Single edits to a nanobody modelled against adenylate kinase

The nanobody covered a surface of helices and loops on an Actinomycetes adenylate kinase, where hydrophobic side chains lay among acidic and basic ones. Every structure and every effect on binding described here was predicted by computation, and none was measured.

Target sequence: MRLVLVGPPGAGKGTQAEVLSRKLGVPHISTGDLFRSHISNQTELGLEVQSILDEGALVPDSITNEMVRKRLAESDATDGFLLDGFPRNVAQADKLGEFLAVDEHDLDAVLEFRVDEDVVVERLLARGRTDDKEEVIRHRQQVYRNETAPLLSYYAEKVISIDAVGEIDEISERALAALNSLRDEK

Starting nanobody: QVQLQESGGGLVQPGGSLRLSCAASGFTVSKNEMSWVRQAPGEGREWVSDIEPGDGSTFYADSVKGRFTIARDNVKNTLYLLMDSLKSDDTAVYYCARYTLEFRLLGDGEPDHWGQGTQVTVSS

In silico complex, binder last:
Amino acid sequence: MRLVLVGPPGAGKGTQAEVLSRKLGVPHISTGDLFRSHISNQTELGLEVQSILDEGALVPDSITNEMVRKRLAESDATDGFLLDGFPRNVAQADKLGEFLAVDEHDLDAVLEFRVDEDVVVERLLARGRTDDKEEVIRHRQQVYRNETAPLLSYYAEKVISIDAVGEIDEISERALAALNSLRDEK
Amino acid sequence: QVQLQESGGGLVQPGGSLRLSCAASGFTVSKNEMSWVRQAPGEGREWVSDIEPGDGSTFYADSVKGRFTIARDNVKNTLYLLMDSLKSDDTAVYYCARYTLEFRLLGDGEPDHWGQGTQVTVSS
């Protein structure tokens, strides 16, 4: 299984990624973890990323693409993976397609974790004293929607939408059931 | 090299005022989300205030709202916390902290750089 995860901040995407990674037997590959690993190991790419982050900028696609390309070439990822935080735009999605095509592979699905903004706000506020942070939470939900819409359109025929409301196990079971239905059709 | 240096702490009586400064080097304060976080003796760290990059929207914890003001001076590349009507409960070490845009967009909630802190003590 070669999967991409998409979901707004607070949808529980990272928790679901860990559960699904274990149950599907594929590595969870997160761009945040890739950046942190390269920075902490002081690789050439890590030094470039650190400088860019220190200037308050986003990491250019060329750097992110190279980190992901190298990670997907590692032996544990040859039989599948669960990508989190990549692609985040159409240009990165094109590059992912090129990376997979080298070995005659393709994505199996894009899992979209869907949740109402009000549910996300309630969930995040319940984690602690965040009542005066509601405006921040809603702002970041809007940023997510604006940046993700083109990506979901690009992957329209591969998107599987998962209702991200409920307990961790309920959401995981919905995702696994949808993925098993996909495997049964092949 | 990123550095954050807090100053302006001290001993003050209840009802008094202080201005904390956080001098930044190695990055531009206005291009990054910045915050003040405090830690009272024997307590965990408590978020106090944020200022967003760009438009400079400000946010405050309920415990300090109306009494504290976060500000930045882009010419001096310095973050401030203006504290009025201080209470004994405000006694803590105050840290300034930086978040990066990339990790915030990925959903990471933790600062990537902290200062050494400045002590604020409110007692009669």

Residues were numbered sequentially along each chain, not by an antibody scheme. Each design made one edit to the reference, meaning the best design up to that point.

E102V, in the binder's CDR3 loop, was predicted to diminish binding. Glu102 had rested against target Phe35, Leu53, Leu58 and Val59, with a hydrogen bond to the Val59 backbone and a salt bridge to Arg88. The variant could not be placed confidently, perhaps because short, branched valine lacks both the reach and the polar tip.

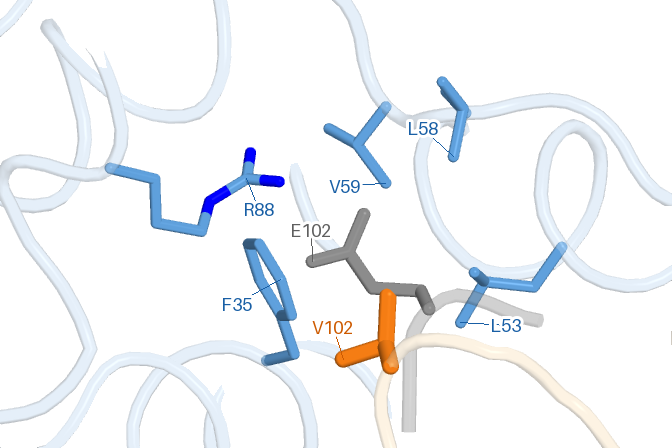
E102V is shown with the old side chain gray, the new one orange, and target Phe35, Leu53, Leu58, Val59 and Arg88 blue. In every panel, a dashed line is a polar contact in that particular model; only those that persist from model to model count as bonds in the text.

G26K, in CDR1, scored below the reference. Gly26 had only grazed target Asp54, and the lysine design had no reliable position on the target. So marginal a contact did not explain the result.

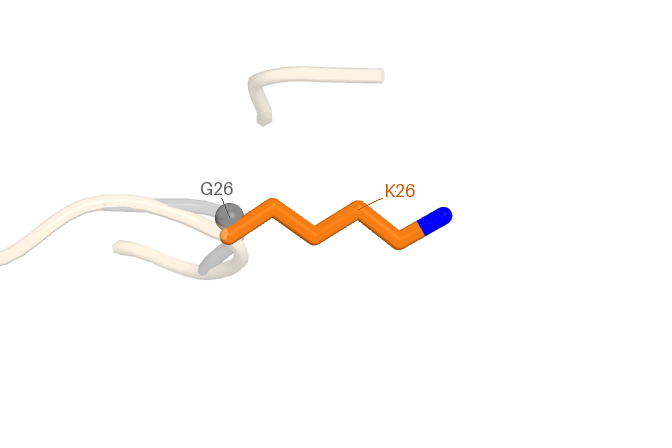
G26K is laid onto the earlier design's pose, with no target residue close enough to draw.

The CDR3 edit L101P was expected to hurt. Leu101 had lain against target Leu58, and with proline the binding arrangement became uncertain. Proline offers less hydrophobic surface and restricts the backbone, either of which could have mattered.

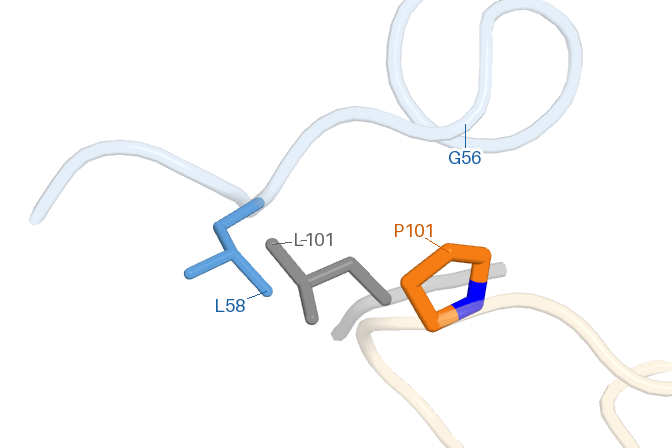
L101P is shown beside target Gly56 and Leu58.

With E102A, the nanobody was less likely to bind, by the model, and no convincing complex emerged. A methyl group was probably too small to fill the space among target Phe35, Leu53 and Leu58, and it could not replace glutamate's hydrogen bond to Val59.

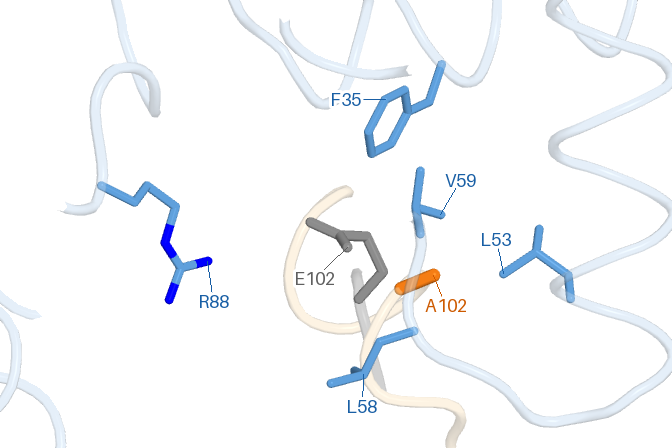
E102A is shown among target Phe35, Leu53, Leu58, Val59 and Arg88.

E33R reversed a charge in CDR1 and was predicted to diminish binding. Glu33 had formed a salt bridge with target Arg140. The variant's placement was unresolved, but exchanging that attraction for repulsion between arginines was a plausible cause.

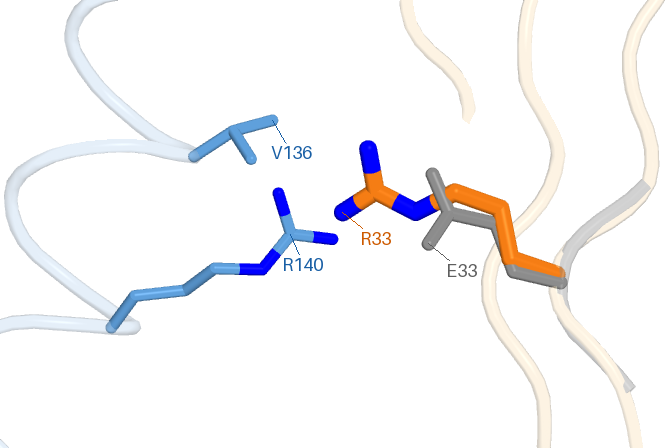
E33R is laid onto the earlier design's pose, near target Val136 and Arg140.

K31H, also in CDR1, scored below the reference. Lys31 had lightly brushed target Glu55 and Gly56, and the histidine design yielded no dependable complex. Shorter and mostly neutral, histidine may have given up a loose attraction to Glu55.

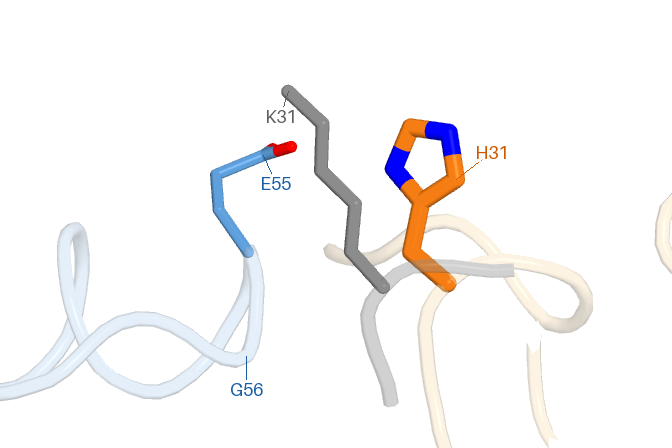
K31H is shown near target Glu55 and Gly56.

E102Q left predicted binding about unchanged and was not carried forward. Glutamine kept the contacts with target Phe35, Leu53, Leu58 and Val59, including the backbone hydrogen bond. The salt bridge to target Arg88 disappeared, while that arginine gained a hydrogen bond to the backbone of binder Leu105 and contact with binder Leu106. Length and hydrogen bonding therefore seemed more important than charge, although the new contacts may have compensated.

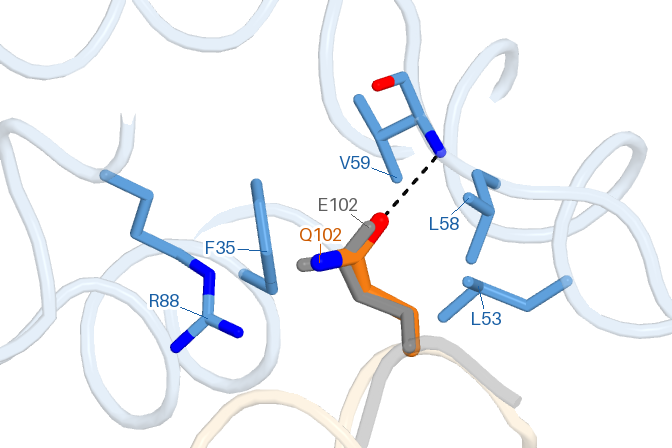
E102Q is shown among target Phe35, Leu53, Leu58, Val59 and Arg88.

At the next CDR3 position, F103L was expected to hurt. The Phe103 ring had nestled against target Gly32, Phe35, Arg36 and Leu53. The leucine design could not be positioned reliably, suggesting that this patch favored a broad, flat ring over a smaller hydrophobic group.

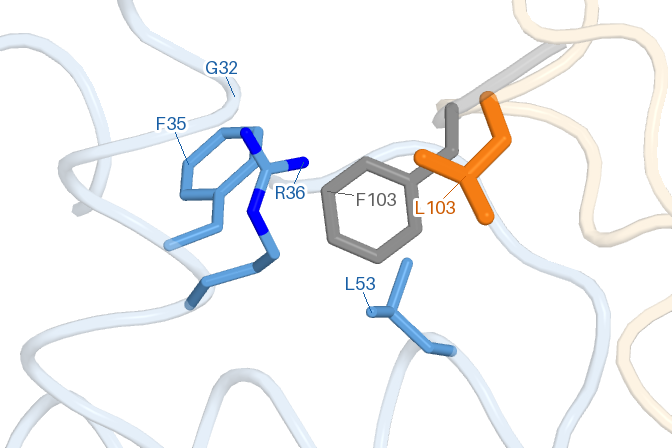
F103L is shown with target Gly32, Phe35, Arg36 and Leu53.

L101Y made binding less likely, by the model, and left the complex poorly defined. Tyrosine may have been too bulky where leucine had met target Leu58. Together with the proline result, this pointed to a preference for a medium-sized aliphatic side chain.

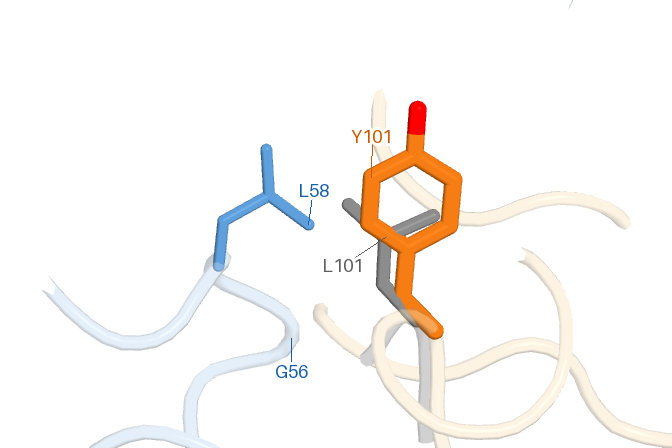
L101Y is shown beside target Gly56 and Leu58.

E102R scored below the reference, with no trustworthy placement. Arginine would bring a longer, positive side chain into the space by target Val59 and Arg88, so crowding and repulsion were both possible. Of the replacements for Glu102, only the similarly shaped glutamine was tolerated.

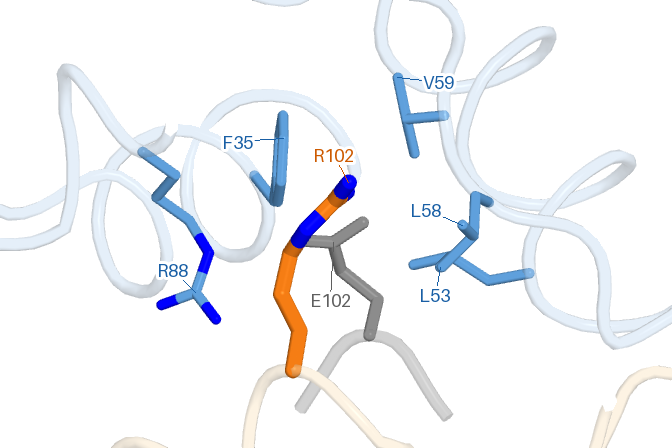
E102R is shown among target Phe35, Leu53, Leu58, Val59 and Arg88.

N32L, in CDR1, was predicted to boost binding. Asn32 had merely skimmed target Leu53, Asp54 and Gly56, whereas leucine settled against Gly56. Glycine leaves its backbone accessible, and a nonpolar side chain may have covered it without the cost of stripping water from an amide. This design became the reference.

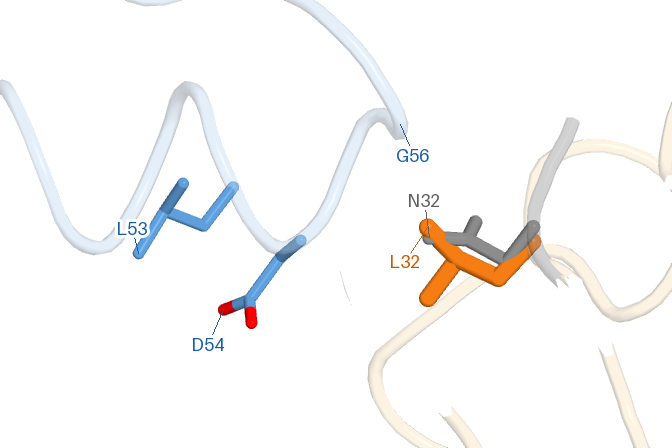
N32L is shown with target Leu53, Asp54 and Gly56.

R98L, at the base of CDR3, scored far below the new reference. Arg98 had made a salt bridge with target Asp54, which leucine cannot form. The variant had no well-defined binding position, consistent with that charge pair helping to anchor the loop.

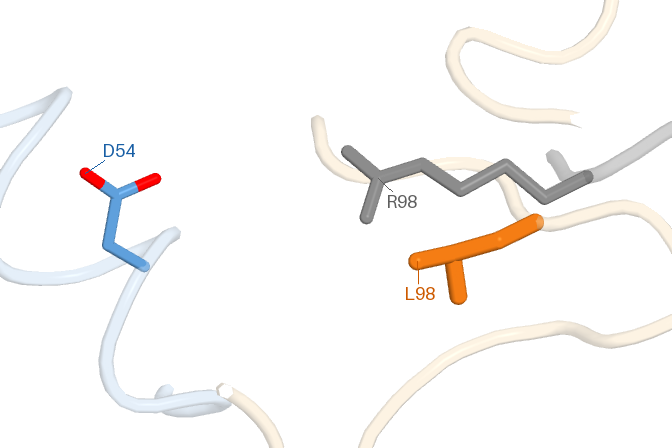
R98L is shown beside target Asp54.

The CDR3 edit L105F was expected to hurt badly. Leu105 had touched target Leu58 and Val143, and the phenylalanine design gave no credible complex. The larger, rigid ring may not have fitted the space between them.

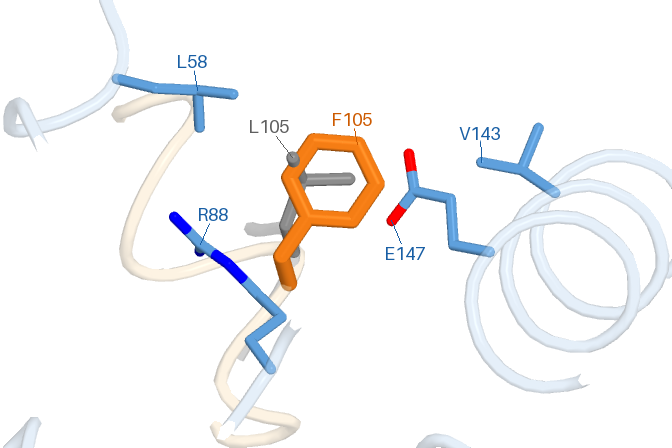
L105F is shown with target Leu58, Arg88, Val143 and Glu147.

F103Y was predicted to diminish binding. Tyrosine still met target Gly32, Phe35 and Arg36 but lost Leu53. The nanobody also shifted, and its Arg104 lost a salt bridge to target Asp131. The added hydroxyl was apparently hard to accommodate, so both edits at this position argued for phenylalanine's particular size and shape.

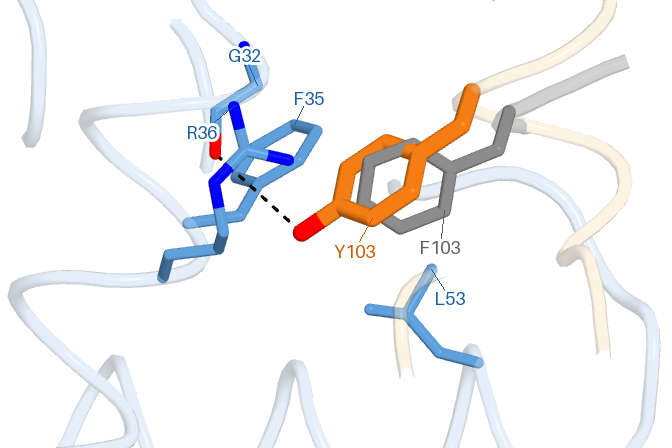
F103Y is shown with target Gly32, Phe35, Arg36 and Leu53.

With G109D in CDR3, the nanobody was more likely to bind, by the model. Gly109 had made only glancing contact with target Arg129 and Asp131, whereas aspartate formed a salt bridge to Arg127. Binder Trp47 gained contact with target Asp132, and binder Leu106 with target Thr31, while the bridge from binder Arg104 to target Asp131 was lost. The new charge pair and packing probably outweighed that loss, and the edit joined N32L in the reference.

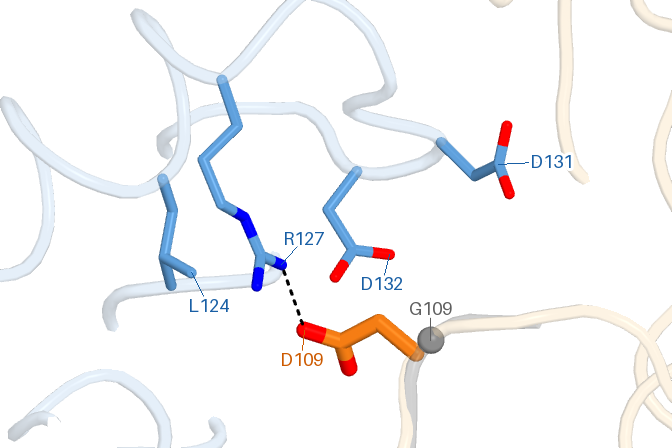
G109D is shown with target Leu124, Arg127, Asp131 and Asp132.

F59Y, in CDR2, scored above that reference and was kept. Phenylalanine had contacted target Val136, and tyrosine reached Asp132 and Lys133 as well, its hydroxyl plausibly suiting those charged neighbors. In the binder's framework, Trp47 traded target Asp132 for Gly128, and the Tyr60 backbone gained a hydrogen bond to target Thr130. Binder Leu105 also regained target Val143, so some of the benefit may have come from adjustments across the interface.

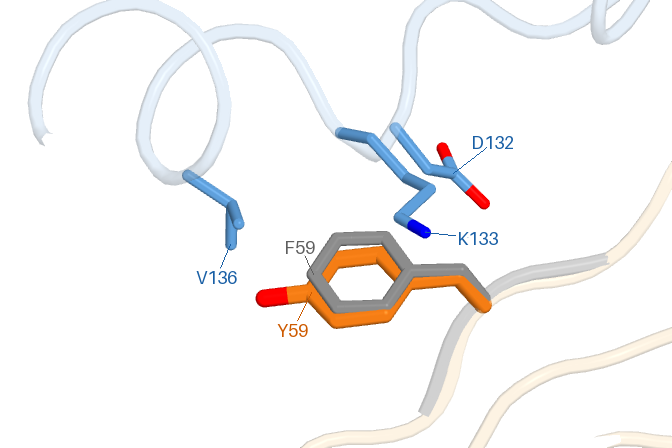
F59Y is shown near target Asp132, Lys133 and Val136, with the old binder laid onto the new pose.

L106S, in CDR3, was predicted to diminish binding sharply. Leu106 had leaned on target Phe35, but serine held no consistent contact, and neighboring binder Leu105 lost target Val143. Leucine probably both covered hydrophobic surface and supported this stretch of the loop.

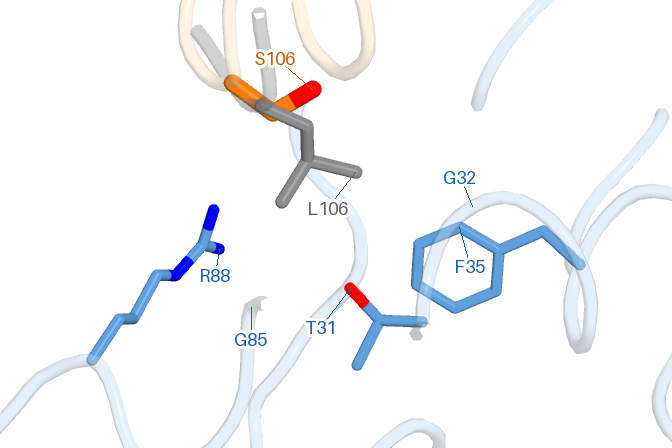
L106S is shown with target Thr31, Gly32, Phe35, Gly85 and Arg88.

The adjacent edit G107Y was expected to hurt. Gly107 had scarcely reached target Pro9, and tyrosine came to lie against Gly32. However, binder Glu33 and Glu52 lost their salt bridges to target Arg140, and binder Trp47 lost target Gly128. Making room for the ring seemed to cost more elsewhere than it gained locally.

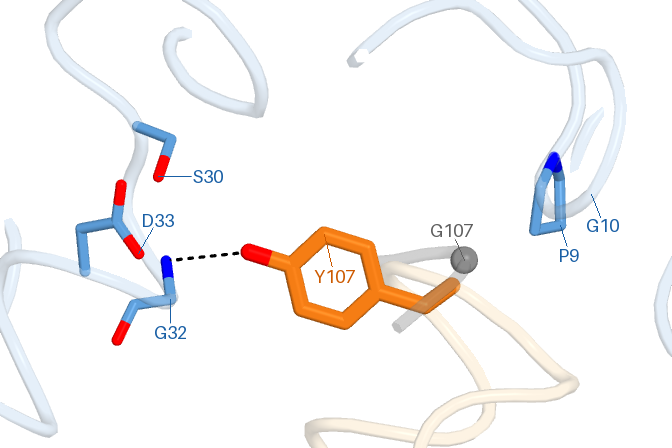
G107Y is shown with target Pro9, Gly10, Ser30, Gly32 and Asp33.

The best design combined N32L, G109D and F59Y. It scored far above the starting nanobody, although its interface was predicted with only moderate confidence.

Final nanobody: QVQLQESGGGLVQPGGSLRLSCAASGFTVSKLEMSWVRQAPGEGREWVSDIEPGDGSTYYADSVKGRFTIARDNVKNTLYLLMDSLKSDDTAVYYCARYTLEFRLLGDDEPDHWGQGTQVTVSS

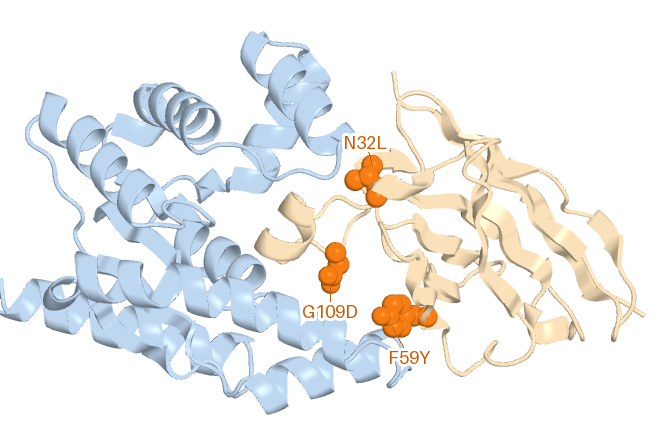
The final complex is shown with the target pale blue, the binder pale orange, and side chains that differ from the start as orange spheres.

Overall, the predictions favored a CDR3 closely fitted to the target's hydrophobic patch at Phe35, Leu53 and Leu58. That meant leucines at binder positions 101, 105 and 106, phenylalanine at 103, and glutamate or glutamine at 102 to reach the backbone of target Val59. Around this core they favored complementary charges, pairing binder Arg98, Glu33 and Asp109 with target Asp54, Arg140 and Arg127, respectively. Binder Lys31 also formed a salt bridge with target Glu55 in the final complex. Leucine was preferred at binder position 32, over target Gly56, and tyrosine at 59, beside target Asp132 and Lys133. The changes to avoid in the binder, by the model, were reversing the charge at 33 or 102, removing it at 31 or 98, shrinking or enlarging the core side chains, and putting large residues in place of Gly26 or Gly107.